Antibody Fv variants against an alphaproteobacterial exoprotein

The target is a large exoprotein involved in heme utilization or adhesion, from Alphaproteobacteria, or possibly one domain of it: MIRFATMSAAAAVALSVLSSLPASARTPYDGAWSVVIITDRGTCDRAYRYSVQITDGIVRYSGEMGMDFRGRVGRGGSVAVSVAAGGSRADGTGRLGQSYGGGSWRGNSSTGQCSGRWTAERR

The starting binder is an antibody Fv: VH: EVQLVQSGAEVKKPGESLKISCKGSGYDFGFPNIGWVRQMPGKGLEWMGLIKLYELETEYSPSFQGQVTISADKSITTAYLQWSSLKASDTAMYYCARQGNFLVPYADSWGQGTLVTVSS VL: DIVMTQTPLSSPVTLGQPASISCRSSQSLVSSNGINLLSWLQQRPGQPPRLLIYEGKYRFSGVPDRFSGSGAGTDFTLKISRVEAEDVGVYYCMQLIQPPYTFGGGTKVEIK

Predicted complex (target, then binder):
């Protein structure tokens, strides 16, 4: 009896059509987050903390400093973010959960190459 | 808003001790390096040293090594500049500055200054 | 120590006219990443310094576009395209390549 296969195929087709629409709605990760950036290697200073805002999965820096945070949080909480200031740039990857997250980063500061980790906590 | 607020003006006599403070505020303040800068009356700016707020590690300009003590209490994001025995030549304006962000080491926020007057 | 030399010491300027300030360092200010670690600060009368330009050429947040920085290595220039009354003050260059961090002697901009 192939009752499971036929029911699963019909449901999958309907869901796949609906899931192909662009997502422009809020995500579970939206809101304000506190991010601590820690340098493990290189010439960068040891630690900084920043408020970032996630709106519709888009990461933005909510402070007034001259830094440009660009990136997003995907489904399942995956993070890809870049940060730029002047001629310097860093790239971070990782994952957010409901209230916490973390990952790694690598970049070129104005003084040299650096890398380390980051943690995030919902504010 | 990120701000640095310094303790008020001081009038002291030679030989007295003094500790002035620089308190960072704002959630985005973090654990930056905090530098101290002297400006003698009618003169330019002189970098005295810094404290790395996360490590509590200090660096001093050779001109100020042994002349002052830089310290901090990172639980309240406050840096200190302190003299064990003031001299008349310590009369100056003293500024603190946040020396960098994550990517760029520069003085992006400055305190309002603390005027220290040492006279007999 | 890296010696920072500013010229001129005083720059009296007619309102609306340009001003140009030079800063020369005794050593290259270029980091291993090819970045010039030179900042320009403004100190208005009775106020703390504030950051205008970093990495030799980038305007800090909130700084008017009449301020621009140029140069590299050991020679840097700050320009004010049209001086306004609020631009009166002393301008300092500061090197951030190595401790002890050092400032230029300052350039006083004033309205004549």
């Amino acid at each position: 009896m192939i009752r499971f296969a036929t029911m699963s195929a019909a449901a999958a087709v309907a869901l796949s059509v609906l899931s192909s629409l662009p997502a422009s709605a809020r995500t579970p990760y939206d809101g304000a987050w506190s991010v601590v950036i820690i340098t493990d290697r290189g010439t960068c200073d040891r630690a900084y903390r920043y408020s970032v805002q996630i709106t519709d999965g888009i990461v933005r820096y909510s402070g007034e400093m001259g830094m440009d945070f660009r990136g997003r949080v995907g489904r399942g909480g995956s993070v890809a973010v870049s940060v730029a200031a002047g001629g310097s740039r860093a790239d971070g990857t990782g994952r957010l959960g409901q209230s916490y997250g973390g990952g790694s980063w690598r970049g070129n500061s104005s003084t040299g190459q650096c890398s380390g980790r980051w943690t995030a906590e919902r504010r | 808003e990120v701000q640095l607020v310094q303790s008020g003006a001081e009038v002291k006599k030679p030989g007295e001790s003094l500790k002035i403070s620089c308190k960072g505020s704002g959630y985005d303040f973090g654990f930056p390096n905090i530098g101290w800068v002297r400006q003698m009356p009618g003169k330019g700016l002189e970098w005295m040293g810094l404290i790395k707020l996360y490590e509590l590690e200090t660096e001093y300009s050779p001109s100020f090594q042994g002349q002052v003590t830089i310290s901090a209490d990172k639980s309240i994001t406050t840096a200190y500049l302190q003299w064990s025995s003031l001299k008349a030549s310590d009369t100056a304006m003293y500024y603190c500055a946040r020396q960098g962000n994550f990517l760029v080491p520069y003085a992006d926020s400055w305190g309002q200054g603390t005027l220290v007057t040492v006279s007999s | 120590d890296i010696v920072m030399t500013q010229t001129p010491l005083s720059s009296p300027v007619t309102l609306g006219q340009p001003a140009s300030i030079s800063c020369r360092s005794s050593q290259s200010l270029v980091s291993s990443n090819g970045i010039n670690l030179l900042s320009w600060l403004q100190q208005r009368p009775g106020q703390p310094p504030r950051l205008l330009i970093y990495e030799g050429k980038y305007r800090f947040s909130g700084v008017p576009d009449r301020f621009s920085g140029s140069g590299a290595g050991t020679d840097f220039t700050l320009k004010i395209s049209r001086v306004e009354a609020e631009d009166v003050g002393v301008y300092y260059c500061m090197q951030l390549i190595q401790p002890p961090y050092t400032f230029g002697g300052g350039t006083k901009v004033e309205i004549k």

The site spans target strands around A47 to Y50 and V83 to A90, along with loops near D45, M65 and S110. The third heavy-chain binding loop, CDR-H3, lies at its center. Binder residues are marked HC (heavy chain) or LC (light chain) and numbered sequentially along each chain; unmarked residues belong to the target. All structures and binding effects here are computed, and none is an experimental measurement. Each variant is built on and compared with the reference, the best design up to that point.

Variant 1. HC F102M changes a CDR-H3 phenylalanine that sits among target I37, Y48, Y50, M67, A90 and W105 and hydrogen-bonds to Y50 through its backbone. Predicted affinity is far lower, and the starting design remains the reference. The variant cannot be placed reliably on the target, so its contacts are unknown. Methionine is hydrophobic but flexible, and probably cannot stand in for a flat ring in this aromatic-rich pocket.

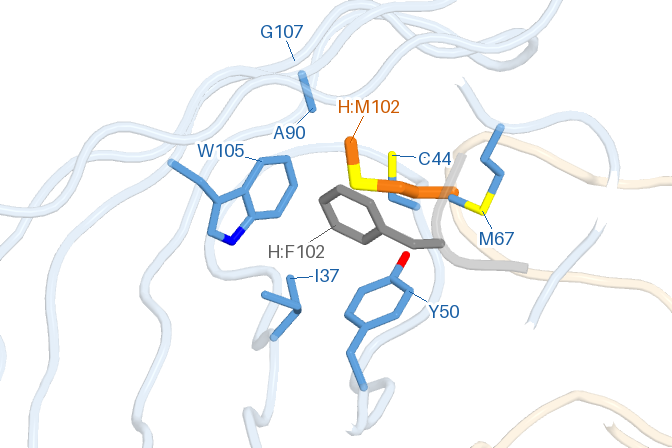
HC F102M near target I37, Y50, M67 and W105, with the old side chain gray, the new one orange and target residues blue. The close-ups each come from a single predicted structure, whose polar contacts are dashed; some don't hold up in repeat predictions, and the text doesn't count them.

Variant 2. HC Y54N replaces a CDR-H2 tyrosine that rests against target R46 and A47. The change is predicted to weaken binding and is dropped. The asparagine still touches A47 and hydrogen-bonds to its backbone. Elsewhere, HC N101 gains a hydrogen bond to E64, while HC L103 loses one to S110. A small polar group seems a poor trade for the ring's broad surface.

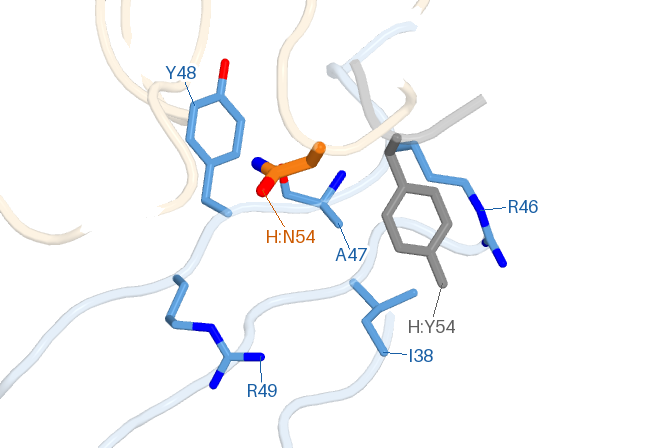
HC Y54N beside target R46, A47, Y48 and R49.

Variant 3. HC R98F puts phenylalanine at the base of CDR-H3, where arginine touches target M65. This is predicted to diminish binding greatly, so arginine stays. No dependable model of the complex emerges. The M65 contact alone hardly explains so large an effect; arginine's charge and reach may matter, or it may support the shape of the loop.

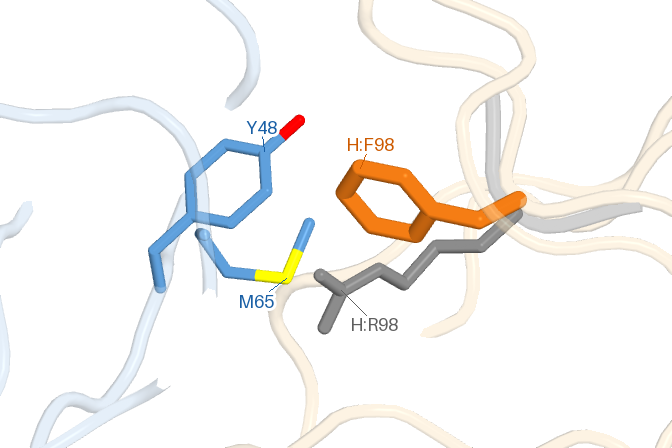
HC R98F laid onto the reference pose, with target Y48 and M65.

Variant 4. HC P105L exchanges a CDR-H3 proline lying against target T111 for leucine. Predicted affinity is higher, and this variant becomes the reference. Leucine keeps the T111 contact, and its backbone now hydrogen-bonds to S110. Proline has no backbone NH, so supplying one beside this polar loop is a plausible source of the gain. Farther away, HC K52 forms a salt bridge with D45, HC F31 meets R49, and HC D28 trades S51 for S62.

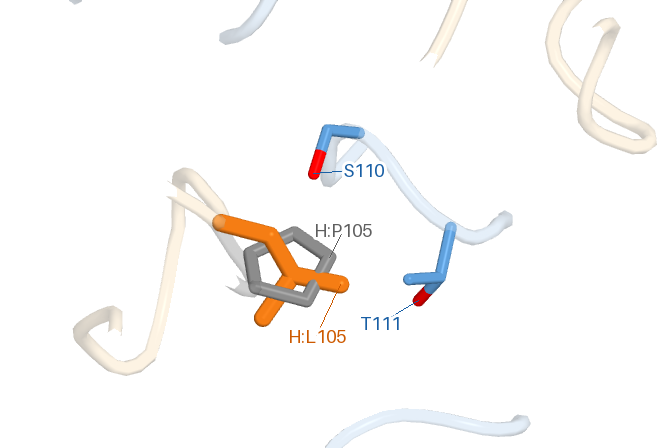
HC P105L next to target S110 and T111.

Variant 5. HC V104M lengthens the neighboring CDR-H3 residue, which touches target A85. The model predicts weaker binding, and valine is retained. Methionine reaches only the same A85. A salt bridge appears between HC R98 and E64, but HC D28, HC Y54 and LC N33 lose contact with S62, V36 and N108, respectively. The longer side chain likely adds flexibility without adding useful packing.

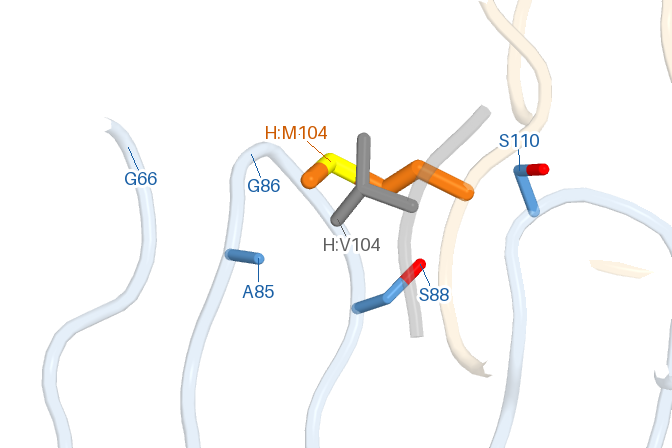
HC V104M with target A85, G86, S88 and S110.

Variant 6. LC N33S shortens a CDR-L1 asparagine that touches target N108 and G112 and hydrogen-bonds to the backbone of S109, G112 and Q113. The change is predicted to strengthen binding and is carried forward with HC P105L. Serine bonds to the backbone of S109 and S110 and stays against G112. HC R98 also gains a salt bridge to E64, while HC F102 loses touch with W105. The compact hydroxyl may fit this loop more comfortably, though the contacts do not single out a cause.

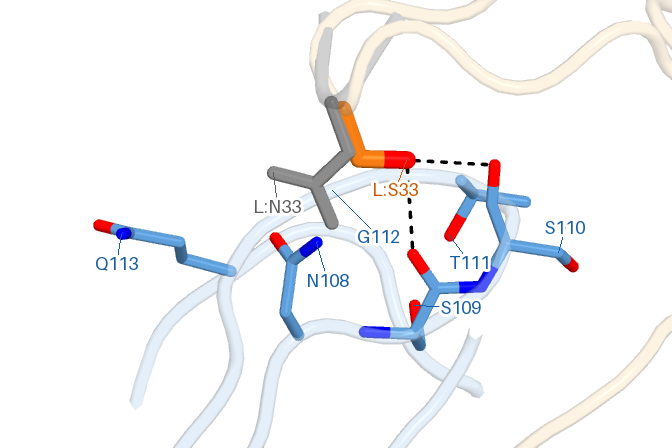
LC N33S along the target stretch from N108 to Q113.

Variant 7. HC R98N places a short, neutral amide where the reference arginine lies against target E64 and forms a salt bridge with it. Predicted affinity is much lower, and the reference stands. Asparagine finds no lasting partner on the target, the binder shifts, and HC N101 loses its backbone hydrogen bond to Y48. Together with variant 3, this suggests that arginine helps position CDR-H3. The salt bridge is probably only part of its role, since the starting design lacks that bridge and is also sensitive here.

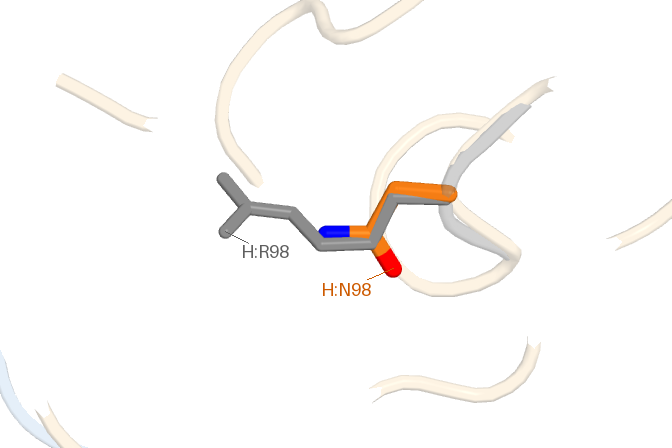
HC R98N with the reference binder laid onto the variant's pose and no target residue near enough to draw.

Variant 8. HC F102H substitutes histidine for the phenylalanine, which now contacts target I37, Y48, Y50 and V83. This is predicted to weaken binding and is not kept. Histidine occupies the pocket, touching I37, Y48, Y50 and W105 and hydrogen-bonding to Y50. Its flat ring may explain why the penalty is milder than with methionine, but a smaller, more polar ring probably suits these hydrophobic surroundings less well than phenylalanine does.

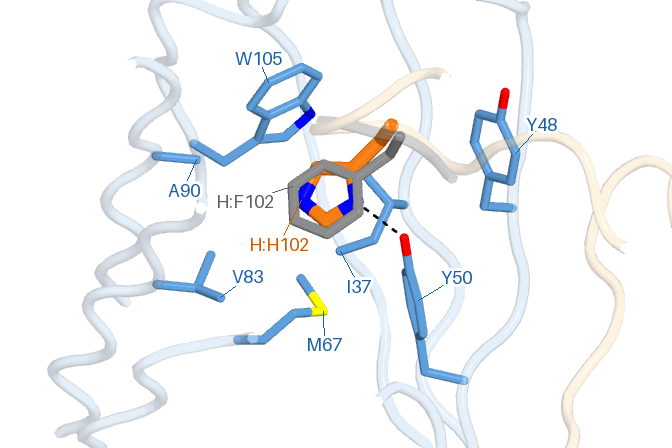
HC F102H among target I37, Y48, Y50, V83 and W105.

Variant 9. LC I35N makes a CDR-L1 position polar where isoleucine leans on target S88 and S110. Predicted affinity is essentially unchanged, so the reference keeps isoleucine. Asparagine holds the S110 contact and hydrogen-bonds to the backbone of S109, which appears to offset the packing lost at S88.

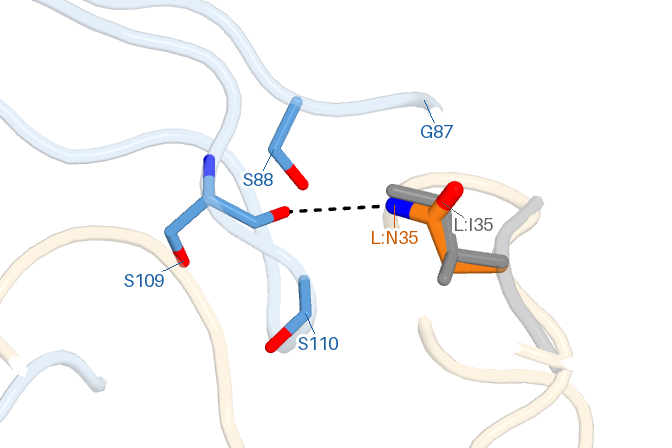
LC I35N near target G87, S88, S109 and S110.

Variant 10. HC N101Y enlarges a CDR-H3 asparagine that touches target E64 and M67, hydrogen-bonds to E64, and bonds to Y48 through its backbone. Lower affinity is predicted, and the change is set aside. Tyrosine lies against M65 and M67 but makes neither hydrogen bond, and the salt bridge from HC R98 to E64 disappears. The bulky ring likely disturbs the polar network around E64, at a cost that new contacts elsewhere do not repay.

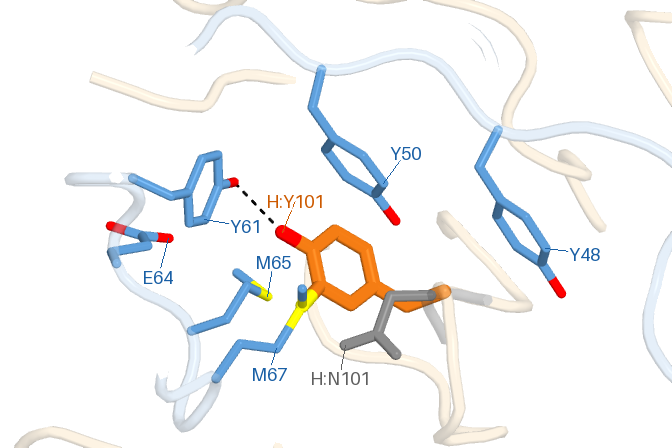
HC N101Y with target Y48, E64, M65 and M67.

Variant 11. HC Y54N returns, this time on the reference carrying HC P105L and LC N33S, where the tyrosine touches target A47. It is again predicted to diminish binding, and tyrosine stays. Asparagine remains against A47, now without the hydrogen bond. CDR-H3 picks up contacts with M65, M67 and W105, so lost partners do not explain the result. The agreement with variant 2 suggests that the ring's larger surface matters.

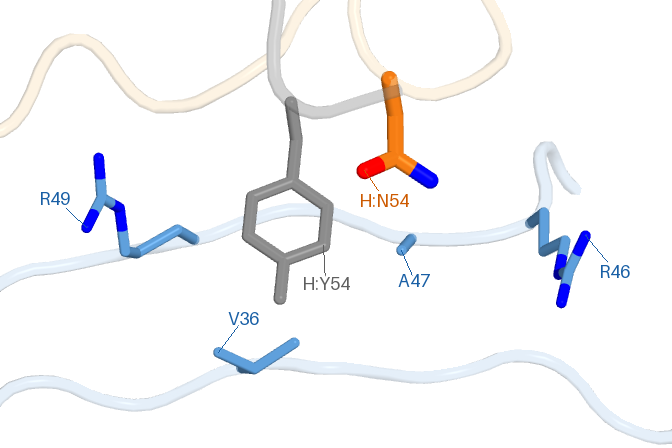
HC Y54N with target V36, R46, A47 and R49.

Variant 12. LC F60Y adds a hydroxyl to a CDR-L2 phenylalanine that only grazes target M65. Predicted binding stays about level, and the reference is unaltered. Tyrosine makes the same glancing contact, so the position is probably too peripheral for the hydroxyl to count.

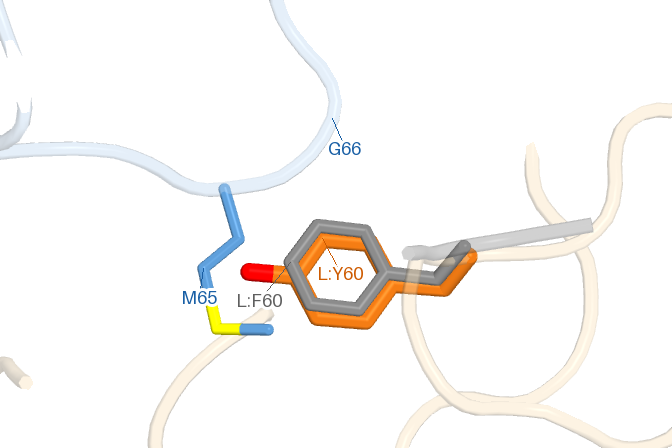
LC F60Y near target M65 and G66.

Variant 13. HC F102L puts a branched aliphatic side chain in place of the ring that contacts target I37, Y48, Y50 and V83. The change is predicted to weaken binding severely and is discarded. The modelled complex is too uncertain to show new contacts. With leucine and methionine both faring worse than histidine, the pocket appears to need aromatic shape, and hydrophobicity alone seems insufficient.

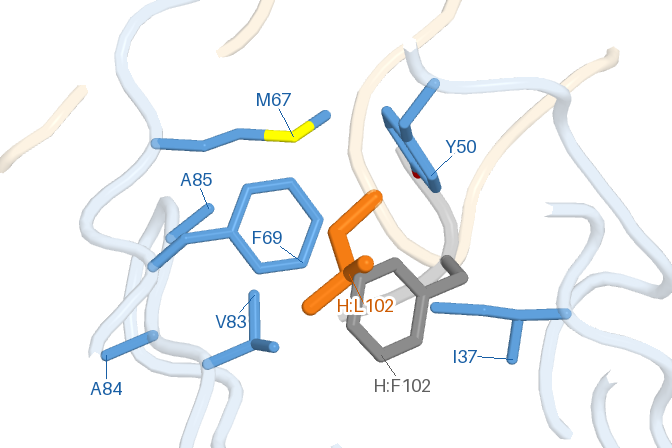
HC F102L with target I37, Y50, M67 and V83.

Variant 14. HC F31Y adds a hydroxyl to a CDR-H1 phenylalanine resting on target R49. This is predicted to boost binding, and the variant becomes the reference. Tyrosine extends across A47, Y48 and R49. Alongside it, HC D28 forms a salt bridge with R49 and HC P32 meets Y48, while HC F102 regains W105. No hydrogen bond from the hydroxyl to the target is seen, so the gain may come from better seating of CDR-H1 along this strand.

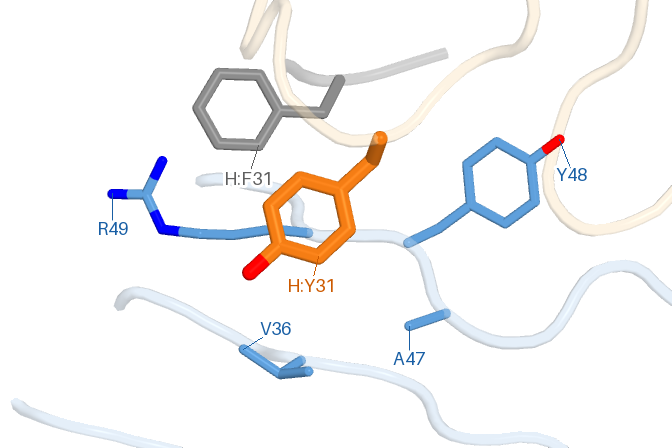
HC F31Y with target V36, A47, Y48 and R49, the earlier binder laid onto the variant's pose.

The best design overall is variant 14, which combines HC P105L, LC N33S and HC F31Y. Its interface is modelled with confidence, and its predicted affinity is far higher than that of the starting design.

Final sequence: VH: EVQLVQSGAEVKKPGESLKISCKGSGYDFGYPNIGWVRQMPGKGLEWMGLIKLYELETEYSPSFQGQVTISADKSITTAYLQWSSLKASDTAMYYCARQGNFLVLYADSWGQGTLVTVSS VL: DIVMTQTPLSSPVTLGQPASISCRSSQSLVSSSGINLLSWLQQRPGQPPRLLIYEGKYRFSGVPDRFSGSGAGTDFTLKISRVEAEDVGVYYCMQLIQPPYTFGGGTKVEIK

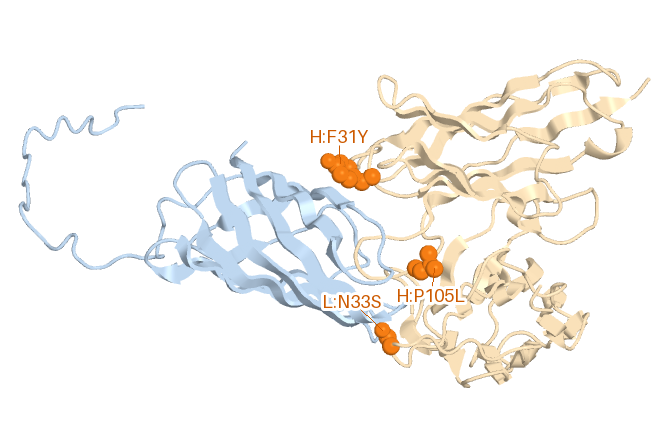
The whole final complex, with the target pale blue, the binder pale orange and the side chains that differ from the start as orange spheres.

The predictions favor a binder anchored by CDR-H3. HC F102 supplies a nonpolar aromatic ring for the pocket lined by target I37, Y48, Y50, V83, A90 and W105, and HC R98 supplies a long, positive side chain near E64. Around them, the preferred residues are a compact asparagine at HC 101, a small valine at HC 104 against A85, and a leucine at HC 105 whose backbone can bond to S110. HC L103 also grips this region, though no variant tests it.

On the flanks, the predictions favor tyrosines at HC 31 and HC 54 over target R46 to R49, and a small hydrogen-bonding serine at LC 33 against the S109 to G112 backbone. LC 35 tolerates asparagine, and LC 60 tolerates tyrosine. The choices to avoid, on these predictions, are aliphatic or polar replacements at HC 102, loss of arginine at HC 98, extra bulk at HC 101 or HC 104, proline at HC 105, and a small amide in place of the ring at HC 54.